The target is a STAS/SEC14 domain-containing protein from Bacillota.

Target sequence: MVNYEKNRASYTMKTDKVKKIVHLAASGFFSIEDGESFINDYEKIVKSIPTQDFVLVIDISNDLKPSSPDVAKILAKLLKRYIEVPFKKRFLTSKGNVVAVAQFKRLGKSIPGWQENVEYVNDLNEVYQKL

Starting minibinder sequence: MSEEERRRERREDYREFALEILEAFRELWARLRRRRDVSERDKRRFRRALRRFLRELRRAMRADDLEAVHRILSRYLVVLFRVQRRFLRGQ

The predicted pose of the binder on its target:
């Protein structure tokens, strides 16, 4: 389990080996440093598990603010990596975070496979219902 | 990389970010327009904010004032998040 809280940003990363879920939850306003830390921790997790057996949950429901243009480039790199790593399924949970969803959708339009392989849902309960 | 090239890249980054803010305006409006607990005054205020955003952005882009563009984009992102918090997340 990864826990990060620095300045205006926070994130957690949880690997549930029983349910086969990698849950990435991000909140607040990420700096470049925070985004680079997130990518580094993500890469460590995906190296440690057979990702094809796991469902990825990208959770932006808890007050994640859209990134500034500089940080959005880091976010785009991360979204590419979400597609490149062969997860079983990929969900994005937003729970009314329309503003951040708009950014993810626009960045996703430029990432081959994003629109086809990421399912937008309201919350984690919807993910469980679709397992 | 030349200064001219860096400025061109920054201008493109800001244009792309502006499209994200516009998309957020559109998606928030789609959700708010159906809400009976959102007054017509608040709906008009939201639409005026969109028009103001576009006017300010166009003016700054025509003047090639990238510092103003950045400031405008940042301010309206805050506006959108406040609208979302007030009406969609129950705060």
């Amino acid at each position: 389990m990864v826990n990060y809280e620095k300045n205006r940003a926070s994130y957690t990363m949880k690997t549930d080996k029983v349910k086969k879920i990698v849950h990435l939850a991000a909140s607040g306003f990420f700096s470049i440093e925070d985004g680079e830390s997130f990518i580094n921790d993500y890469e460590k997790i995906v190296k440690s598990i057979p990702t094809q057996d796991f469902v990825l949950v990208i959770d932006i429901s808890n007050d994640l603010k859209p990134s500034s243009p500089d940080v959005a480039k880091i976010l785009a790199k991360l979204l590419k990596r979400y597609i490149e790593v062969p997860f079983k399924k990929r969900f994005l949970t937003s729970k009314g975070n329309v503003v951040a969803v708009a950014q993810f959708k626009r960045l996703g339009k430029s990432i081959p496979g994003w629109q086809e392989n990421v399912e937008y849902v309201n919350d984690l309960n919807e993910v469980y219902q679709k397992l | 990389m030349s200064e001219e090239e860096r400025r061109r890249e920054r201008r493109e980054d800001y244009r792309e970010f502006a499209l994200e803010i516009l998309e957020a305006f559109r998606e928030l409006w789609a959700r708010l327009r159906r809400r009976r607990d959102v007054s017509e005054r608040d709906k008009r205020r939201f639409r005026r904010a969109l028009r103001r955003f576009l006017r300010e952005l166009r003016r700054a882009m025509r003047a090639d004032d990238l510092e103003a563009v950045h400031r405008i984009l940042s301010r309206y992102l805050v506006v959108l998040f406040r609208v979302q918090r007030r009406f969609l997340r129950g705060q």

All structures were computed rather than measured, as was every verdict on whether a mutation strengthened, weakened or maintained binding.

Engineered into the starting design, the E23D mutation was predicted to tighten binding to the target. Glu23, in the binder's first helix, had rested against the target's Ala102, whereas the shorter aspartate formed a salt bridge with the target's Arg106. The charge was unchanged, so the benefit probably came from placing it better. Elsewhere, the binder's Arg85 gained a salt bridge to the target's Asp63. This mutant became the current lead.

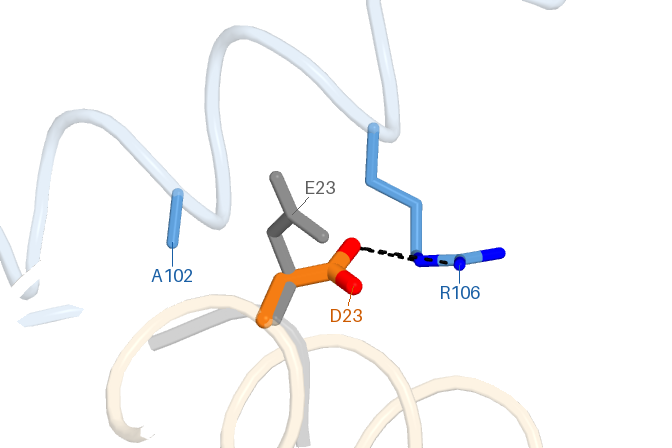
The binder's E23D mutation beside target residues Ala102 and Arg106, with the old side chain in gray, the new one in orange and the target's residues in blue. In every panel, a dashed line is a polar contact in that particular model; the text follows the consensus of the predictions, so the two can differ.

In the model, Q84S appeared to leave the binder far worse at binding the target. Gln84, in the third helix, had lain against the target's Asn97 and Val99 and made hydrogen bonds to Asn97 and to the backbone of Val98 and Val99. The mutant could not be placed on the target with confidence. Serine was probably too short to reach those partners, and the mutation was discarded.

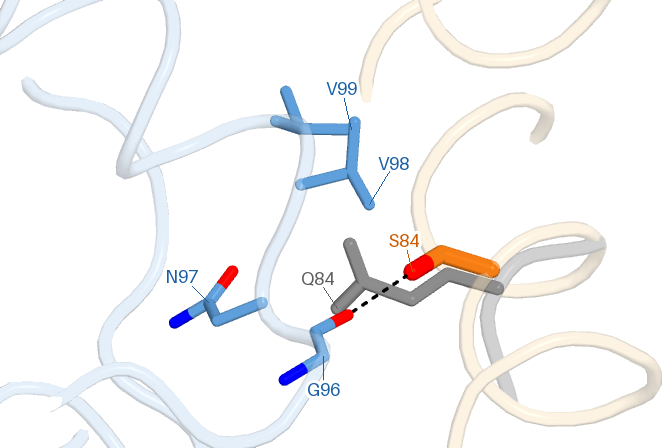
Q84S with target residues Gly96, Asn97, Val98 and Val99.

Applied to the current lead, L28I/R85S was computed to be roughly neutral for binding. Isoleucine at position 28 of the first helix touched the target's Val98, as leucine had, while serine at position 85 of the third helix gave up the salt bridge to the target's Asp63. The mutations might each have been harmless or might have offset one another. The pair was not kept.

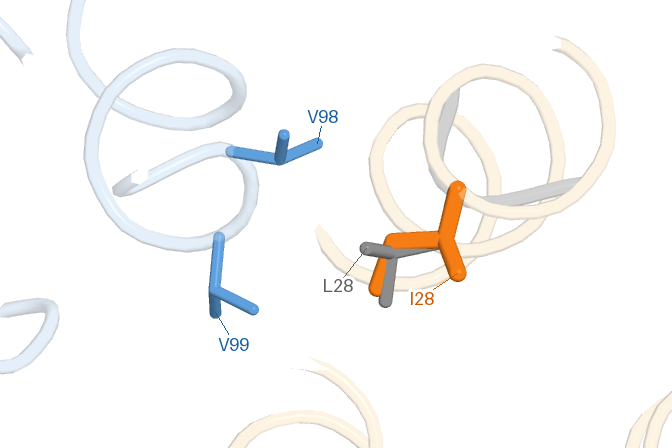
L28I with target residues Val98 and Val99.

Predicted binding of the target deteriorated after L19M. Both leucine and methionine at this first-helix position packed against the target's Arg106, so the contacts did not explain the decline. Methionine is more flexible and may have cost more to hold in place. Leu19 was retained.

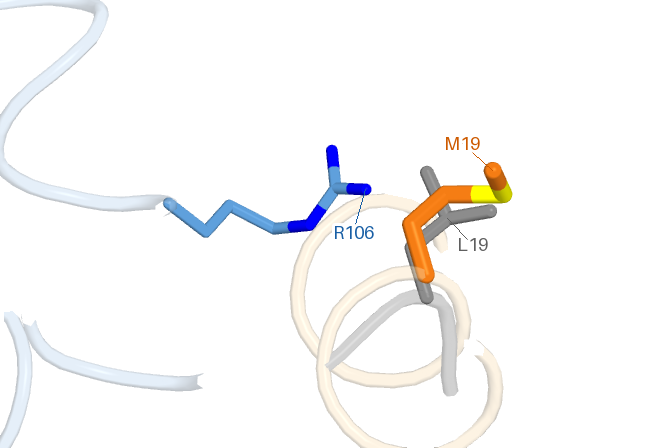
L19M with target residue Arg106.

The D13Y/Y14V mutant looked, by prediction, like a worse binder than the current lead. In the first helix, Asp13 had formed a salt bridge with the target's Lys73, although it also lay near the like charge of the target's Asp70, and Tyr14 had packed against the target's Pro69. The new Tyr13 took up contact with that proline, while Val14 made no lasting contact. Moving the aromatic ring apparently did not make up for what was lost, though neither mutation could be blamed alone. Both were dropped.

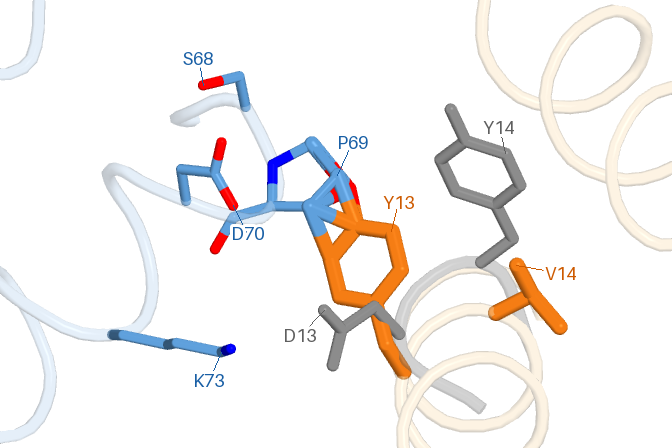
D13Y/Y14V with target residues Ser68, Pro69, Asp70 and Lys73.

Carrying F81K, the binder was expected to be much weaker than the current lead. Phe81, in the third helix, had spread its ring over the target's loop residues Asp63, Leu64 and Lys65 and over Val99 in a target helix. With lysine, no reliable binding arrangement emerged. A flexible, charged side chain was probably a poor substitute for a broad nonpolar face, particularly beside the target's own Lys65. Phenylalanine stayed.

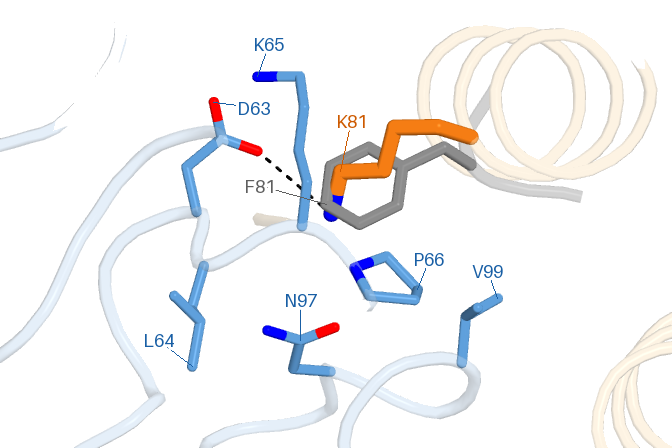
F81K with target residues Asp63, Leu64, Lys65, Pro66, Asn97 and Val99.

Introduced into the current lead, L77Y/R85A loosened modelled binding. Tyr77, in the third helix, kept leucine's contact with the target's Pro66 and also reached its Val99, while Ala85 lost the salt bridge to the target's Asp63. The extra contact thus brought no net gain. The bulkier ring, the missing charge or both could have been responsible, and the pair was set aside.

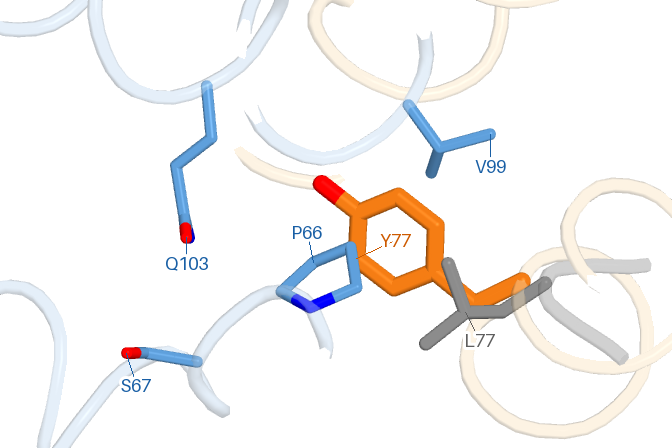
L77Y with target residues Pro66, Ser67, Val99 and Gln103.

In the model, E20D/R89S appeared to leave the binder no better or worse at binding. Asp20, in the first helix, kept glutamate's hydrogen bond to the target's Gln103 and its packing against Gln103 and Arg106, and it added a salt bridge to that arginine. However, the binder's Asp23 lost its own bridge to Arg106, which suggested that one acid had merely replaced another. The binder's Arg85 also parted from the target's Asp63. Neither arginine nor serine at position 89, in the binder's terminal loop, held a steady contact here. The current lead was unchanged.

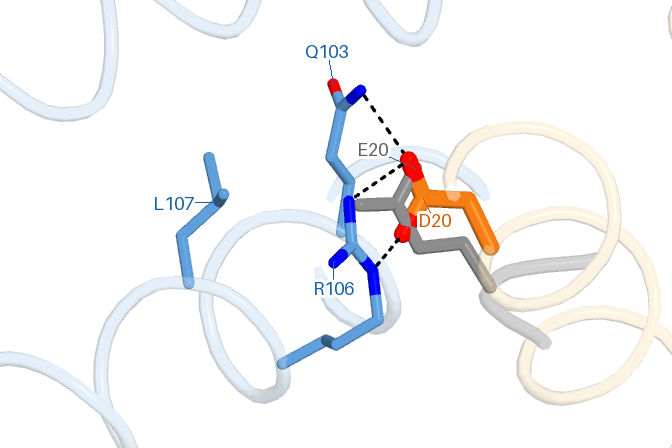
E20D with target residues Gln103, Arg106 and Leu107.

Applied to the current lead, D23S was predicted to disfavor binding. Serine made no stable contact in place of the salt bridge to the target's Arg106. The binder's Leu19 also lost touch with that arginine, and its Glu20 lost the hydrogen bond to the target's Gln103. Asp23, which was kept, therefore seemed to help organize the neighboring contacts as well.

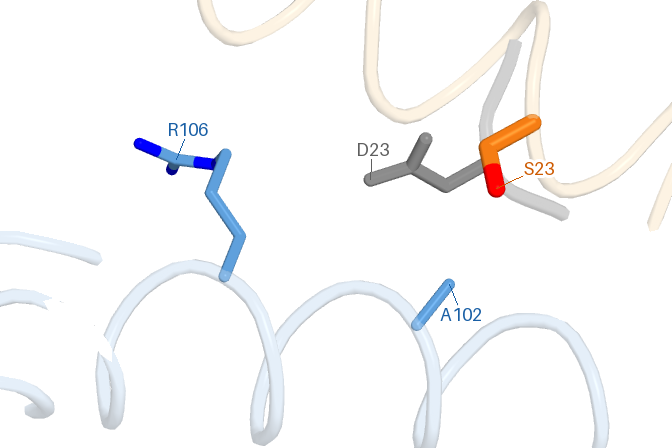
D23S with target residues Ala102 and Arg106.

Computed binding deteriorated sharply after Q84I. The mutant had no dependable modelled position on the target. Isoleucine might have seemed suited to the target's Val98 and Val99, but its side chain could not reproduce glutamine's hydrogen bonds to their backbone or to Asn97. Together with the serine result, this suggested that the position needed both reach and a polar tip. Gln84 remained.

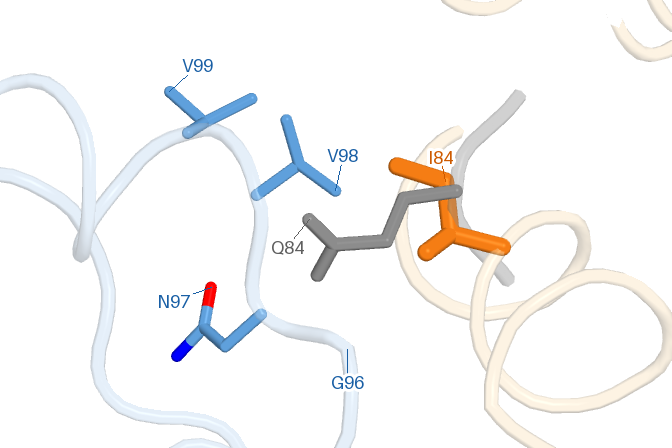
Q84I with target residues Gly96, Asn97, Val98 and Val99.

The E20S mutant looked like a far better binder than the current lead in the predictions. Ser20 simply rested against the target's Gln103, giving up glutamate's hydrogen bond to that residue and its contact with Arg106. Meanwhile, the binder's Arg89 gained a hydrogen bond to the backbone of the target's Lys95. The contacts alone did not account for so large a gain. Since aspartate had brought no evident benefit here, a small, uncharged residue may have relieved crowding or the cost of burying an acid. This mutant became the current lead.

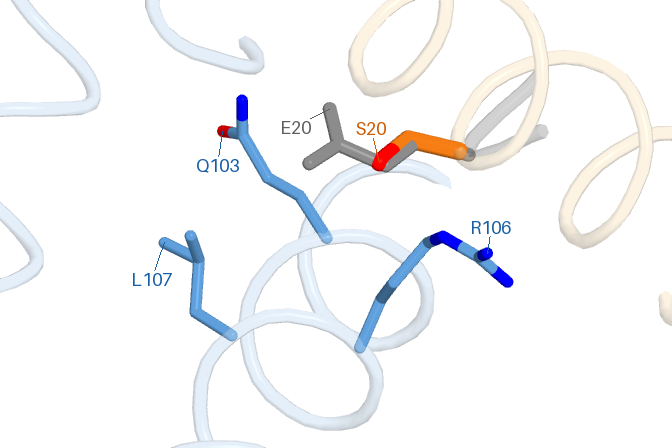
E20S with target residues Gln103, Arg106 and Leu107.

Carrying E16Y/E27K, the binder was predicted to be far weaker than the current lead. In the first helix, Glu16 had formed a salt bridge with the target's Arg106, and Glu27 had lain against its Val98. The double mutant could not be confidently positioned. Removing acids and adding a positive charge probably suited this basic stretch of the target poorly, although the individual effects were not separated. Neither mutation was kept.

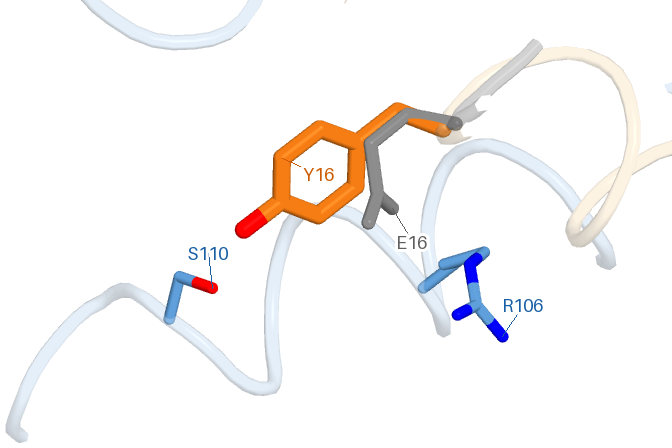
E16Y, with the mutant laid onto the earlier design's pose, beside target residues Arg106 and Ser110.

Engineered into the current lead, D23N greatly loosened computed binding. Asparagine packed against the target's Ala102 and hydrogen-bonded to its backbone, but the salt bridge to Arg106 was gone. The binder's Glu27 traded the target's Val98 for a salt bridge with Lys105, and the binder's Arg89 lost its links to the target's Ser61 backbone and Asp63. Because asparagine is nearly the size of aspartate, the result pointed to the importance of the charge. Asp23 stayed.

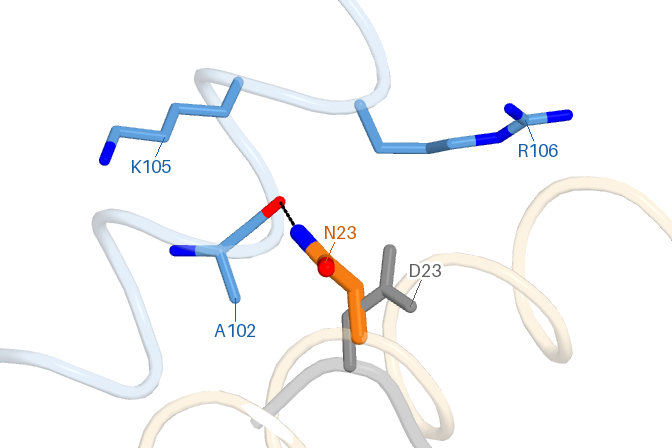
D23N with target residues Ala102, Lys105 and Arg106.

In the model, E16K/Q84D appeared to make the binder much worse at binding. Lys16 only grazed the target's Arg106 and Ser110, putting a like charge where a salt bridge had been. Asp84 still touched the target's Val99 but made none of glutamine's hydrogen bonds. The binder's Phe81 lost contact with Val99, and its Arg89 let go of the target's backbone. New packing elsewhere, including the binder's Phe17 against the target's Ala72, did not compensate. Either mutation could have done the damage, and both were discarded.

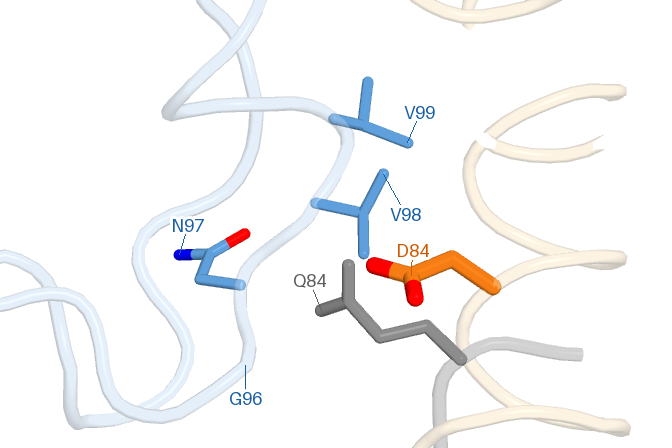
Q84D with target residues Gly96, Asn97, Val98 and Val99.

Applied by itself to the current lead, L28I favored binding in the predictions. Isoleucine touched the target's Val98 as leucine had, and the binder's Asp23 gained packing against the target's Arg106, although the binder's Arg89 lost its bonds to the target's Asp63 and Lys95. The differently branched side chain may have fitted better, but the contacts gave no clear reason. Its earlier neutral showing had included R85S and preceded E20S, so either difference might have masked a benefit. This mutant became the current lead.

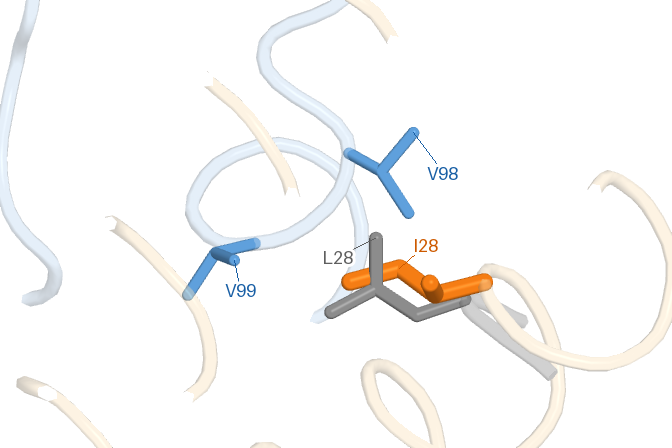
L28I with target residues Val98 and Val99.

Modelled binding of the target deteriorated greatly after E16T. Short, uncharged threonine only brushed the target's Arg106 and Leu107, and the salt bridge disappeared. The binder's Ser20 gained contact with Arg106, but its Asp23 lost packing there, and its Phe81 drew away from the target's Pro66 and Val99. This single mutation showed what the double mutants at position 16 could not: replacing Glu16 was costly in itself, probably because its reach and charge suited the arginine. It was retained.

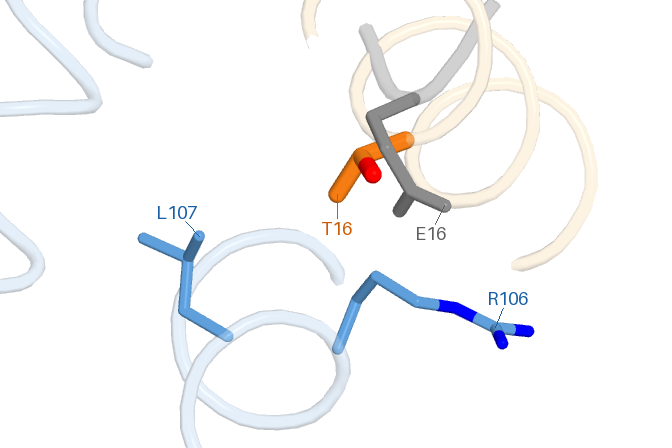
E16T with target residues Arg106 and Leu107.

The R31Q mutant looked, computationally, like neither a better nor a worse binder than the current lead. Arg31, in the first helix, had leaned on the target's Val98, which glutamine scarcely reached. The binder's Arg85 lost its salt bridge to the target's Asp63, and the binder's Asp13 came close to the target's Asp70. None of these changes seemed to matter much, and the mutation was not carried forward.

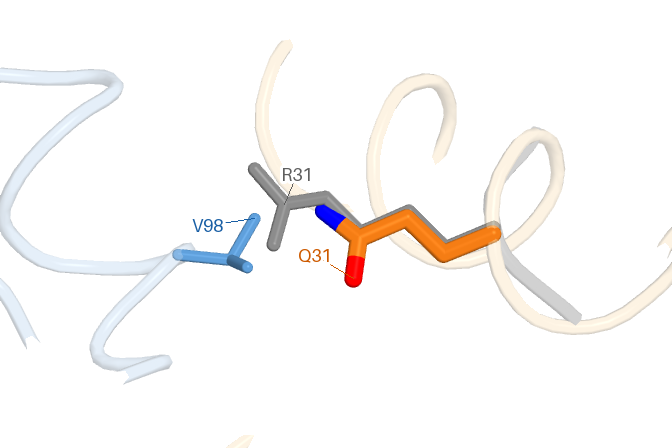
R31Q with target residue Val98.

Carrying D23Q/E27D, the binder was expected to be weaker than the current lead. Gln23 packed against the target's Ala102 and Arg106 but could not form a salt bridge. Asp27, shorter than the glutamate it replaced, made only glancing contact with the target's Val98 and Ala102. The decline agreed with the other neutral replacements at position 23, though the lost packing at position 27 may have contributed. The pair was dropped.

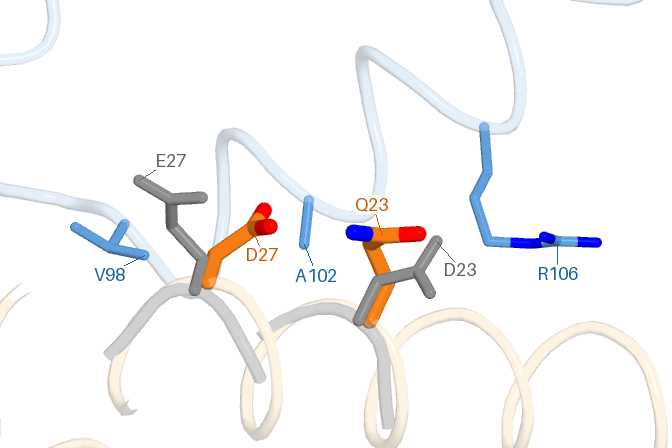
D23Q/E27D with target residues Val98, Ala102 and Arg106.

Introduced into the current lead, W29K/L88I was predicted to tighten binding. Neither tryptophan nor lysine at position 29 of the first helix made a steady contact with the target. In the third helix, Leu88 had packed against the target's Val98, whereas isoleucine only skimmed Gly96 and Val98, and the binder's Arg89 now settled against Gly96. These small shifts did not explain the gain, and neither mutation could be credited separately. Both were kept.

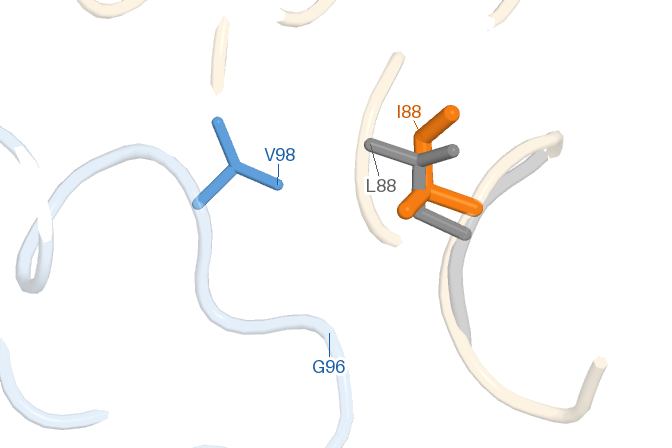
L88I with target residues Gly96 and Val98.

That mutant was the best design overall. It combined E20S, E23D, L28I, W29K and L88I, had a confidently modelled interface, and was predicted to bind far better than the starting design.

Final sequence: MSEEERRRERREDYREFALSILDAFREIKARLRRRRDVSERDKRRFRRALRRFLRELRRAMRADDLEAVHRILSRYLVVLFRVQRRFIRGQ

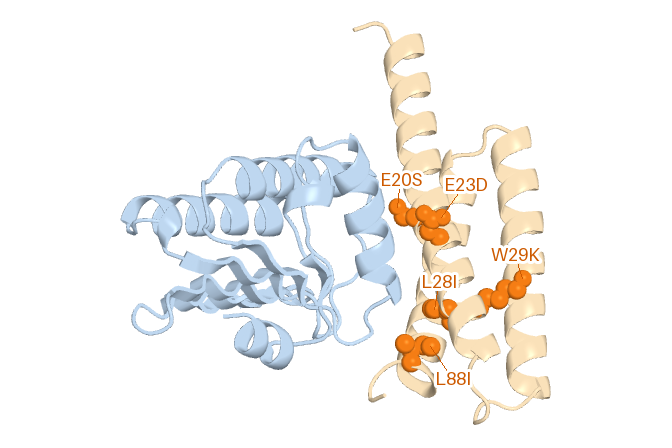
The whole final complex, with the target in pale blue, the binder in pale orange and the side chains that differ from the start as orange spheres.

Against this target, the predictions favored a binder that met the target's Arg106 with well-placed acids, a glutamate at binder position 16 and an aspartate at 23. Every mutant that neutralized or reversed either charge fared worse. Between them, leucine was preferred to methionine at position 19, and small, uncharged serine was strongly preferred to glutamate at 20, opposite the target's Gln103.

On the binder's third helix, the predictions favored glutamine at 84, whose amide could hydrogen-bond to the target's Asn97 and the backbone of Val98 and Val99, and phenylalanine at 81, covering the target's Lys65, Pro66 and Val99. Shortening the glutamine, making it nonpolar or replacing the ring with lysine were changes to avoid.

Around these anchors, the favored design placed Ala24, Glu27, Ile28, Leu77 and Leu80 against the target's Val98, Val99 and Pro66. It also laid Tyr14 and Phe17 on the target's Pro69 and offered Glu9 and Asp13 to the target's Lys73, although most of these supporting positions were never varied alone. Binder position 31 tolerated glutamine, and Lys29 and Ile88 were supported only as a pair. Throughout, the predictions favored a suitable charge and size at the key positions over simply adding contacts.